The starting design is a nanobody that sits side-on against its target, a polymerase nucleotidyl transferase domain-containing protein from Candidatus Collierbacteria. Every structure and binding effect described here is inferred by computation, not observed.

Target sequence: MVKKTIKPNILKLVKQYGQLVKHKWPVDQVILFGSQAKGTTHEWSDIDICIVSPQFGKDFFDEKSQLRRLTDKISSKIEPTPMNPIALQSKYNTLSTEIRKYGIEVKI

Starting nanobody: EVQLVESGGGLVQAGGSLRLSCAASGSTSSLNTVGWYRQAPGKQRVVVASIIDDGRIIYSNSVKGRFTISRDNAKNTVYLQMNSLKPEDTAVYYCWLMDGYIRFYWGQGTQVTVSS

The two are predicted to dock like this:
């Protein structure tokens, strides 16, 4: 496994968060995206984490809120995004395209 | 807003066939991603088949070669042709549609029961 732009402390936080999330939902993938994945971070940068689960997609606001409540146990810089694996396949959705192009999958 | 109504479920002998239909109404587009989930008793929902917004079709490994998803945009209807049915295919089948804002709409489901 090659960790191109991920700092070791960021990787540790992502793995901890992903393990916590797996206790509540089946998780297909955990994908770091945004500035951390592109290597364009600054000291105020969020840690954008996409949680891919076949159980997401019914109510984005509720799902995101539940994921956010779990960040208190790990780091307040984590910004979680719930995503259905089908939504990740969308060719024309801009977020899905960014995650496929620049996202870094983190093994949990 | 989108409303989905499934039909075509029922009881069938192993090895038999069924064709599910999903009538969509409301603000639909030929570019919507559409598909079918199923949920067996006591299990979580799993993807069966999808038509993605670029026309790609994706099947789960458990149904590949046996099930065929299609759509008729003129009728706003999505179909699932299920052949060579097995008892393991017993589940409630849900039609779903995803809009361009990644919002999912779900039908109420139709029961499929495959007896041995």
């Amino acid at each position: 496994m090659v960790k191109k732009t991920i700092k070791p402390n960021i990787l540790k936080l992502v793995k901890q968060y992903g393990q916590l999330v797996k206790h509540k939902w089946p998780v297909d993938q955990v994908i770091l995206f945004g500035s951390q994945a592109k290597g364009t971070t600054h000291e105020w940068s969020d840690i954008d984490i996409c949680i891919v689960s076949p159980q997401f997609g019914k109510d984005f606001f509720d799902e995101k809120s539940q994921l956010r409540r779990l960040t208190d146990k790990i780091s307040s810089k984590i910004e979680p995004t719930p995503m259905n694996p089908i939504a990740l396949q969308s060719k024309y959705n801009t977020l899905s395209t960014e995650i496929r192009k620049y996202g870094i999958e983190v093994k949990i | 807003e989108v409303q989905l109504v499934e039909s075509g479920g029922g009881l069938v002998q192993a090895g038999g066939s069924l064709r599910l239909s999903c009538a969509a109404s409301g603000s639909t587009s030929s570019l919507n991603t559409v598909g079918w989930y199923r949920q067996a008793p006591g299990k979580q929902r799993v993807v069966v088949a999808s038509i993605i917004d670029d026309g790609r079709i994706i099947y789960s490994n458990s149904v590949k070669g046996r099930f065929t998803i299609s759509r008729d945009n003129a009728k706003n209807t999505v179909y699932l042709q299920m052949n060579s049915l097995k008892p393991e295919d017993t589940a409630v089948y849900y039609c779903w549609l995803m809009d361009g804002y990644i919002r999912f709409y779900w039908g109420q489901g139709t029961q499929v029961t495959v007896s041995s």

Numbering runs sequentially along each chain rather than following an antibody scheme. The binder's CDR2 loop meets the target's stretch from Gln89 to Tyr92, while CDR3 reaches target Gly57, Asn84, Ala87 and Asn93. The framework covers the target's Ile86 and hydrogen bonds to its Gln55 and Asn84. Every edit is made in the binder, and each variant is compared with the baseline, the best design so far.

## Variant 1

Q: In what direction, if any, would leucine in place of Ser50 move predicted binding?

A: Sharply downward. Ser50, in CDR2, only grazes the target's Ile86, and with leucine no reliable pose emerges. A greasy side chain might seem a good partner for isoleucine, but there may be too little room. The starting design remains the baseline.

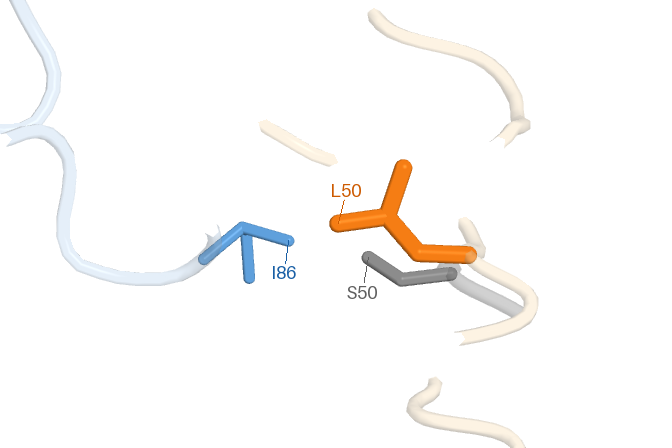
Leucine in place of Ser50 near Ile86, with the old side chain gray, the new one orange and target residues blue. The close-ups each come from a single predicted structure, whose polar contacts are dashed; the text counts only contacts that most of the models share.

## Variant 2

Q: Could you help me understand how serine in place of Asp53 affects recognition of the target?

A: Predicted recognition suffers badly. Asp53, in CDR2, hydrogen bonds to the target's Ser90 and the backbone of Lys91 and Tyr92, resting against all three. Serine leaves the pose uncertain, probably because one short hydroxyl cannot replace a carboxylate that accepts several bonds. The edit is dropped.

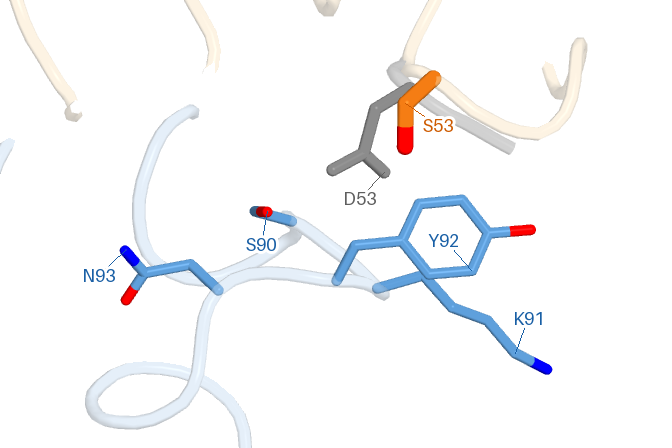
Serine in place of Asp53, laid onto the baseline pose beside target Ser90, Lys91, Tyr92 and Asn93.

## Variant 3

Q: Should I expect valine in place of Arg56 to boost binding?

A: No, expect a steep decline. This CDR2 arginine hydrogen bonds to both the side chain and backbone of the target's Gln89. Valine's side chain is short and cannot donate such bonds, which may explain why no convincing pose is found. Arg56 stays.

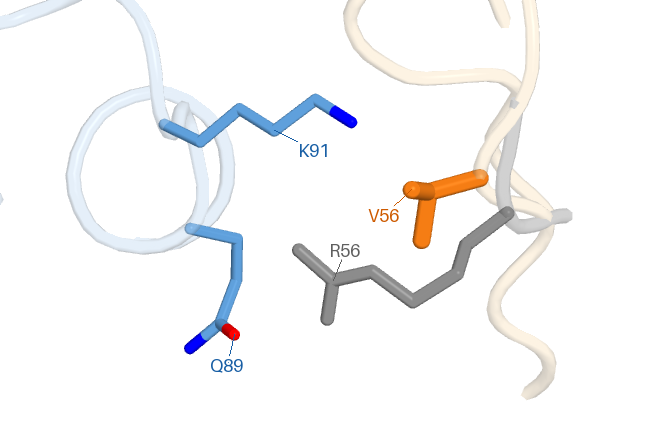
Valine in place of Arg56, with target Gln89 and Lys91.

## Variant 4

Q: Briefly, what is the expected effect of threonine in place of Ile52 together with leucine in place of Phe104?

A: They are expected to diminish binding greatly. Ile52 in CDR2 lies against the target's Gln89, and Phe104 in CDR3 against its Gly57 and Asn84. Both replacements shrink a packing surface and the pose becomes unreliable, though their effects cannot be separated. Neither is kept.

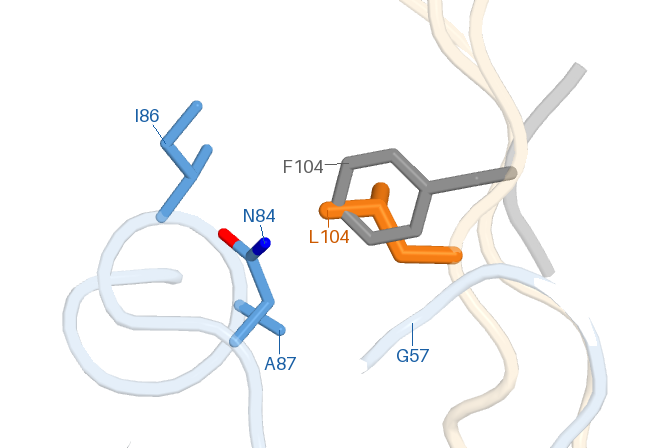
Leucine in place of Phe104, with target Gly57, Asn84, Ile86 and Ala87.

## Variant 5

Q: Which way would serine in place of Thr33, plus tyrosine in place of Asp53, move binding?

A: Far downward, by prediction, with no dependable pose. Thr33 in CDR1 merely brushes the target's Ile86, whereas Asp53 holds a network of hydrogen bonds. Losing the carboxylate is the likelier cause, but this pair cannot establish that. The baseline stands.

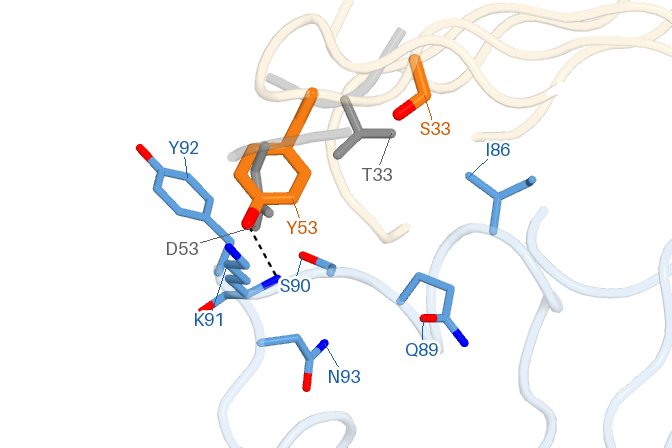
Tyrosine in place of Asp53 and serine in place of Thr33, with target Ile86 and Gln89 through Asn93.

## Variant 6

Q: I wonder how aspartate in place of Ile58, with leucine in place of Phe104, affects recognition?

A: Modelled recognition suffers heavily, and the binder has no clear placement. Ile58 in CDR2 has only slight contact with the target's Gln89. A new charge there could be disruptive, as could removing the Phe104 ring from target Gly57 and Asn84. Both edits are set aside.

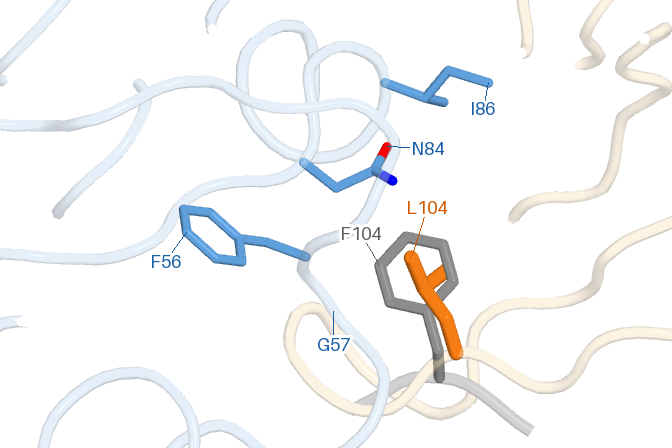
Leucine in place of Phe104, with target Phe56, Gly57, Asn84 and Ile86.

## Variant 7

Q: Should I expect serine in place of Ile102 to strengthen binding?

A: No, a large decline is predicted. Ile102 in CDR3 nestles against the target's Ala87 and Asn93, and with serine the pose is in doubt. A small polar group probably cannot supply the same nonpolar surface. Isoleucine stays.

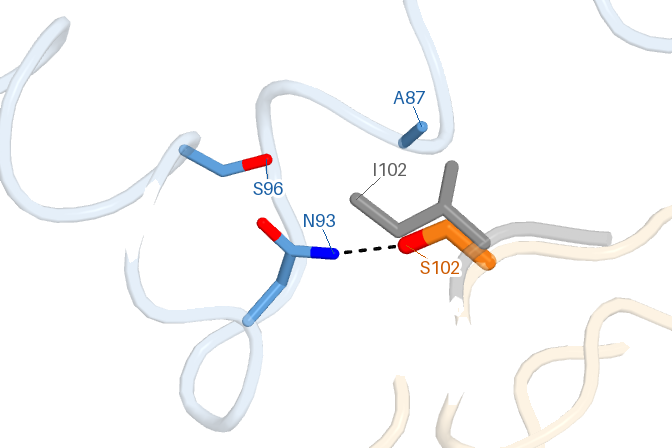
Serine in place of Ile102, with target Ala87, Asn93 and Ser96.

## Variant 8

Q: For my report, what is the expected effect of tyrosine in place of Asp53 on its own?

A: It is expected to diminish binding severely, leaving no trustworthy pose even with Thr33 intact. Small serine and bulky tyrosine both fare poorly, suggesting that the target's loop from Ser90 to Tyr92 needs the compact carboxylate itself. Asp53 is retained.

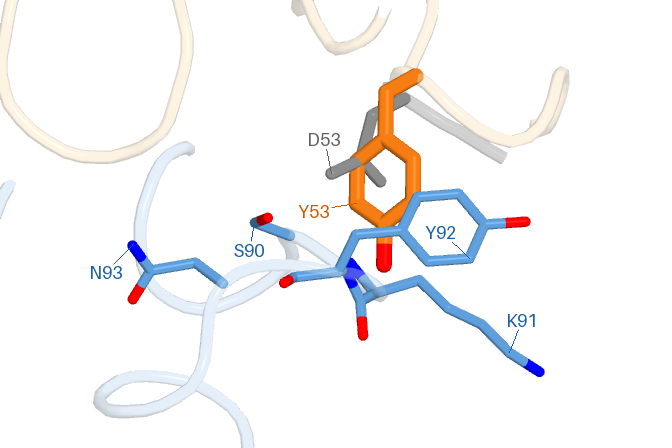
Tyrosine in place of Asp53, laid onto the baseline pose beside target Ser90, Lys91, Tyr92 and Asn93.

## Variant 9

Q: In what direction would leucine in place of both Thr33 and Phe104 move predicted binding?

A: Steeply downward, with no settled pose. One edit adds bulk near the target's Ile86, and the other removes the ring against its Gly57 and Asn84. Leucine at 104 recurs in these declines, which is suggestive, but always with another edit. The baseline is unchanged.

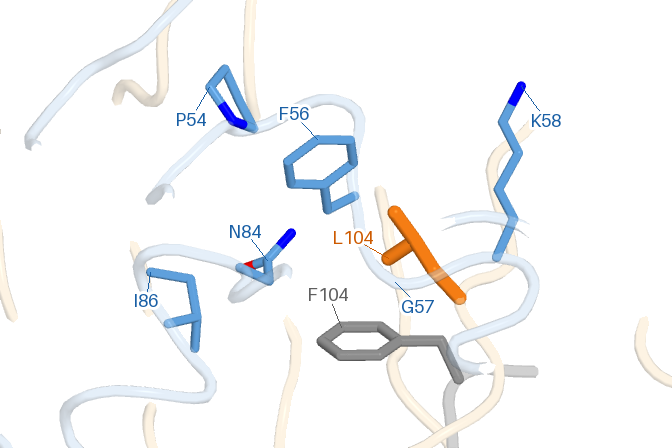
Leucine in place of Phe104, with target Pro54, Phe56, Gly57, Lys58, Asn84 and Ile86.

## Variant 10

Q: Could you explain how asparagine in place of Asp54, with glycine in place of Met98, affects recognition?

A: Predicted recognition suffers greatly, and no firm pose results. Asp54 in CDR2 rests on the target's Lys91 and Tyr92, and Met98 in CDR3 on its Ala87. Asparagine removes a negative charge near lysine, while glycine removes packing and may loosen the loop. Either could matter, and neither is kept.

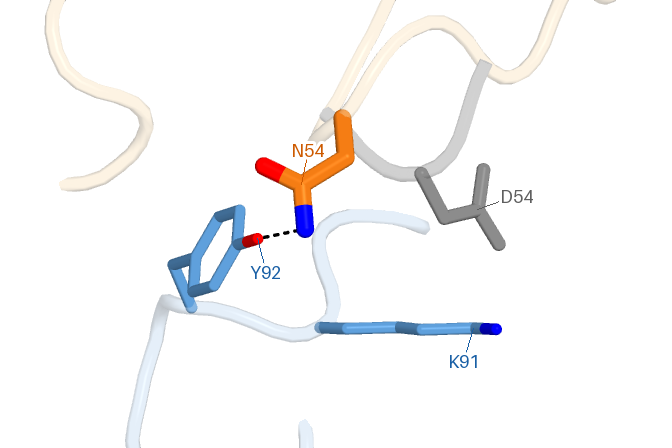
Asparagine in place of Asp54, with target Lys91 and Tyr92.

## Variant 11

Q: Should I expect asparagine in place of Asp99, with tryptophan in place of Arg103, to boost binding?

A: Yes, a boost is predicted. Neither original CDR3 residue makes lasting contact with the target, nor does Asn99, but Trp103 settles against the target's Phe60. Pairing aromatic rings is a plausible source of the gain, although Asn99 may contribute indirectly.

Elsewhere, binder Ser50 now packs against target Ile86 while Tyr37 loses that packing. Binder Met98 gains target Ser90 and Asn93, and Ile102 leaves target Ala87 and Asn93. Both edits enter the baseline.

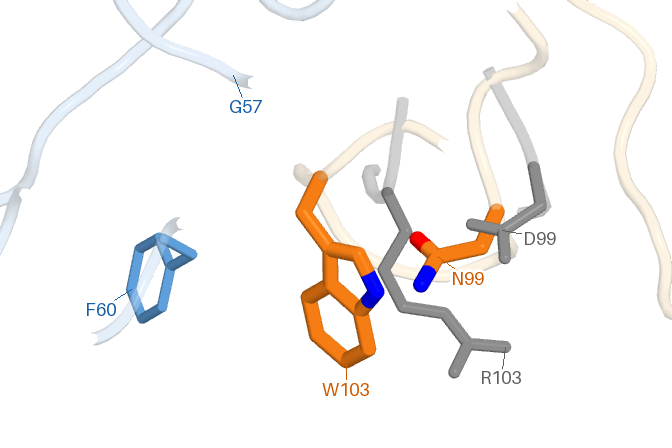
Tryptophan in place of Arg103 and asparagine in place of Asp99, with target Gly57 and Phe60.

## Variant 12

Q: In short, what is the expected effect of threonine in place of Ile57 and arginine in place of Trp103?

A: They are expected to diminish binding sharply, leaving the pose unresolved. Ile57 in CDR2 has no stable target contact, while Trp103 meets the target's Phe60. Losing that aromatic pairing is an appealing explanation, but Ile57 might support its own loop. Both edits are discarded.

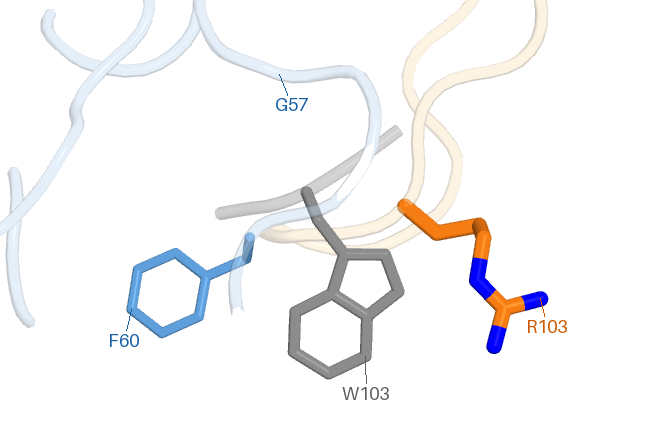
Arginine in place of Trp103, with target Gly57 and Phe60.

## Variant 13

Q: Which way, if any, would serine in place of Ile52 move binding?

A: Far downward in the prediction. Ile52 leans on the target's Gln89, and serine yields no credible pose. Consistent with the earlier threonine variant, this position seems to need nonpolar bulk, even though its partner is polar. Ile52 stays.

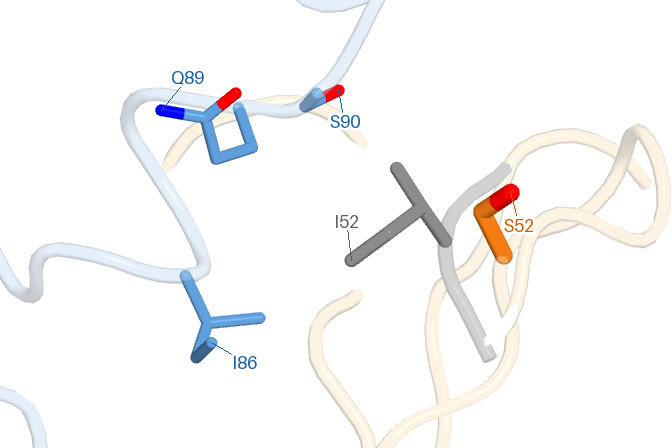
Serine in place of Ile52, laid onto the baseline pose beside target Ile86, Gln89 and Ser90.

## Variant 14

Q: I wonder how isoleucine in place of Trp96, with valine in place of Met98, affects recognition?

A: Predicted recognition improves. Both CDR3 positions nevertheless make less contact. Trp96 presses on the target's Ile86, which Ile96 only skims. Met98 covers target Ala87, Ser90 and Asn93, whereas Val98 just grazes Ala87.

The loop's other contacts shift. Binder Tyr101 loses its backbone hydrogen bond to target Asn93 and meets Met83, Ile102 trades target Met83 for Phe61, and Phe104 gains packing on target Gly57. Framework Arg45 stops packing on target Lys58. Less bulk may let CDR3 seat better, though the contacts do not settle this. The variant becomes the baseline.

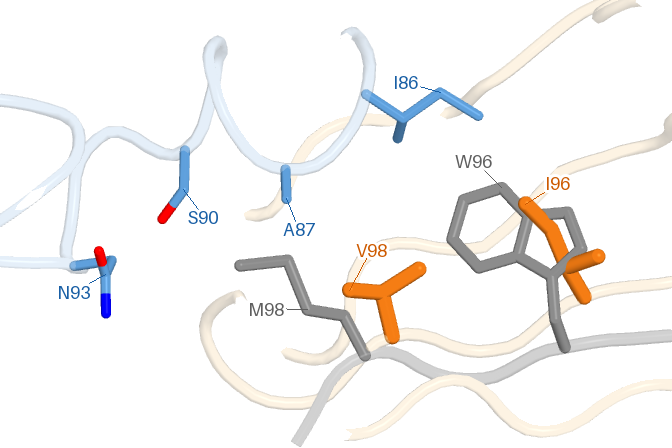
Valine in place of Met98 and isoleucine in place of Trp96, with target Ile86, Ala87, Ser90 and Asn93.

## Variant 15

Q: Should I expect tryptophan in place of Ile96 to boost binding?

A: No, expect a large decline. Ile96 scarcely meets the target's Ile86, yet restoring the big ring leaves no reliable pose. Tryptophan is accommodated in earlier baselines with Met98, so its cost appears to depend on its neighbours. Ile96 is retained.

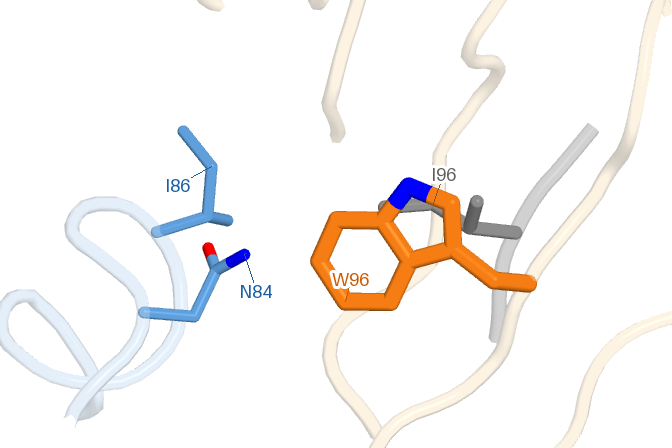
Tryptophan in place of Ile96, with target Asn84 and Ile86.

## Variant 16

Q: For a quick summary, what is the expected effect of aspartate in place of Ser50?

A: It is expected to diminish binding greatly. Ser50 now sits snugly against the target's Ile86, and aspartate leaves the placement uncertain. Like leucine it is larger than serine, and it also brings charge to a nonpolar surface. Ser50 stays.

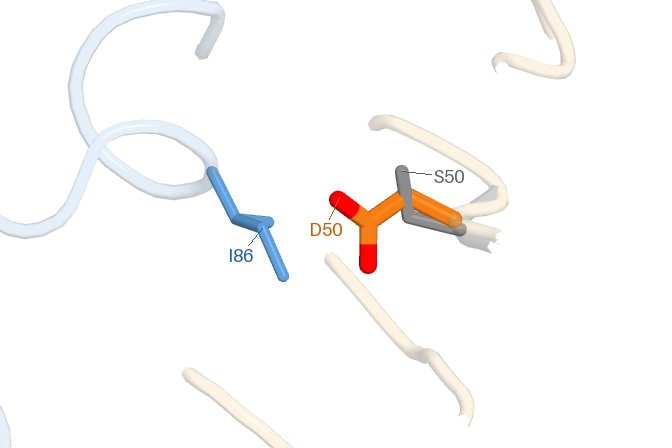
Aspartate in place of Ser50, laid onto the baseline pose beside target Ile86.

## Variant 17

Q: In what direction would methionine in place of Val98 move predicted binding?

A: Upward. Valine hardly reaches the target's Ala87, while the longer, flexible methionine spans Ala87, Ser90 and Asn93. Binder Ile102 leaves target Phe61 for Met83 and Leu95, Tyr101 releases target Met83, and Arg45 gains a hydrogen bond to the target's Gln55 backbone.

This becomes the baseline. It differs from variant 11 only by Ile96, so isoleucine there is favored in its own right, and the gain in variant 14 probably comes despite valine.

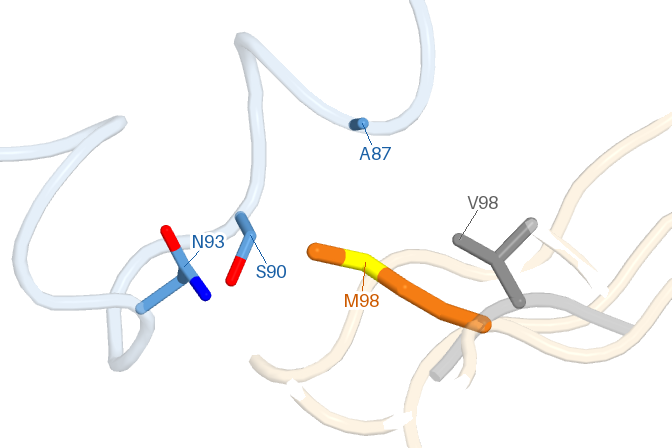
Methionine in place of Val98, with target Ala87, Ser90 and Asn93.

## Variant 18

Q: Could you help me understand how glutamate in place of Ser50 affects recognition?

A: Computed recognition suffers badly, and serine's packing against the target's Ile86 gives way to a doubtful pose. Leucine, aspartate and glutamate all exceed serine in size, so crowding is the simplest shared explanation. The edit is dropped.

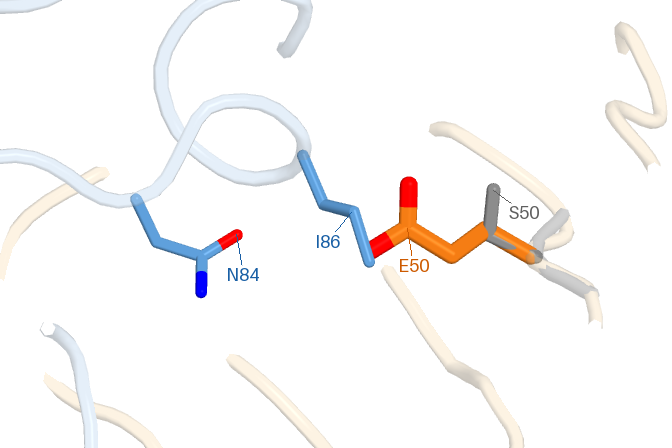
Glutamate in place of Ser50, laid onto the baseline pose beside target Asn84 and Ile86.

## Variant 19

Q: Should I expect tryptophan in place of Tyr101, with leucine in place of Phe104, to boost binding?

A: No, a steep decline is predicted. In CDR3, Tyr101 makes a backbone hydrogen bond to the target's Asn93 and rests on its Leu95, while Trp101 only packs against Asn93. Leu104 keeps phenylalanine's backbone bond to target Gly57 and its packing on Gly57 and Asn84, but loses Ile86 and Ala87.

Binder Ile58 gains packing on target Gln89, yet Met98 loses target Ser90 and Asn93, and Arg45 loses a bond to the target's Gln55 backbone. The thinner interface probably explains the decline, though neither edit is isolated. The baseline holds.

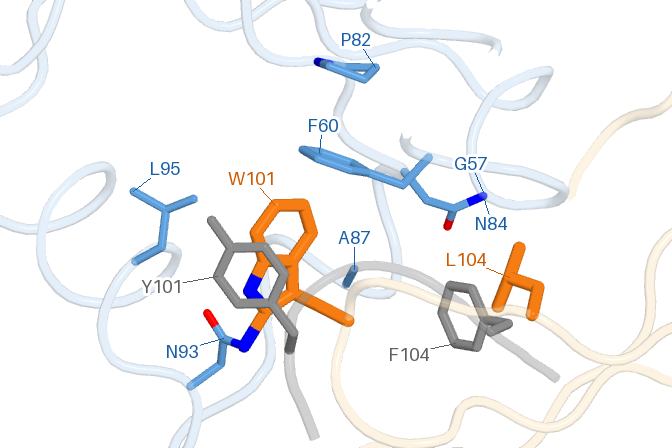
Leucine in place of Phe104 and tryptophan in place of Tyr101, with target Gly57, Asn84, Ala87, Asn93 and Leu95 among those drawn.

## The resulting design

The best design overall is variant 17, with isoleucine in place of Trp96, asparagine in place of Asp99 and tryptophan in place of Arg103. Its predicted binding is far better than the starting design's, although confidence in the modelled interface is only moderate.

Final nanobody: EVQLVESGGGLVQAGGSLRLSCAASGSTSSLNTVGWYRQAPGKQRVVVASIIDDGRIIYSNSVKGRFTISRDNAKNTVYLQMNSLKPEDTAVYYCILMNGYIWFYWGQGTQVTVSS

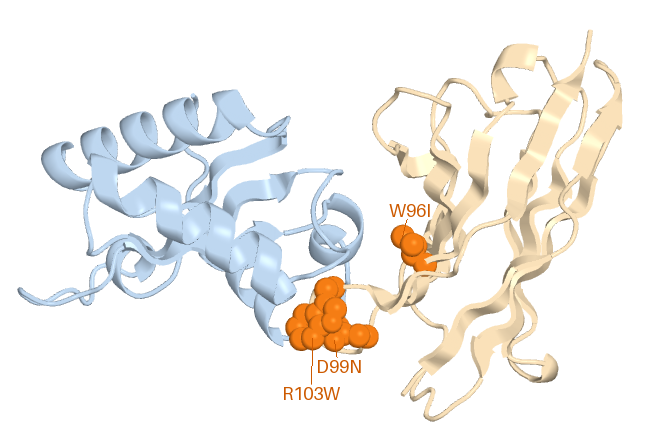
The whole final complex, with the target pale blue, the binder pale orange and side chains that differ from the start as orange spheres.

## What this target wants

The predictions favor a precise polar grip on the target's stretch from Gln89 to Tyr92. The binder supplies it with a carboxylate at 53 and arginine at 56, supported by nonpolar isoleucine at 52. Framework Tyr37, Arg45 and Trp106 add hydrogen bonds around target Pro54, Gln55, Gly57 and Asn84, though none is tested by an edit.

In CDR3, the predictions favor nonpolar side chains of suitable reach: methionine at 98 across target Ala87, Ser90 and Asn93, and isoleucine at 102 against target Phe60, Met83 and Leu95. The aromatics Tyr101, Trp103 and Phe104 also appear useful, with Trp103 meeting target Phe60 and Phe61, but their evidence comes only from paired edits.

Near the target's Ile86, the predictions favor restraint, with serine at binder position 50 and isoleucine over tryptophan at 96. They argue against bulk or negative charge at 50, small polar residues at 52 or 102, and giving up the hydrogen bonds of Asp53 or Arg56.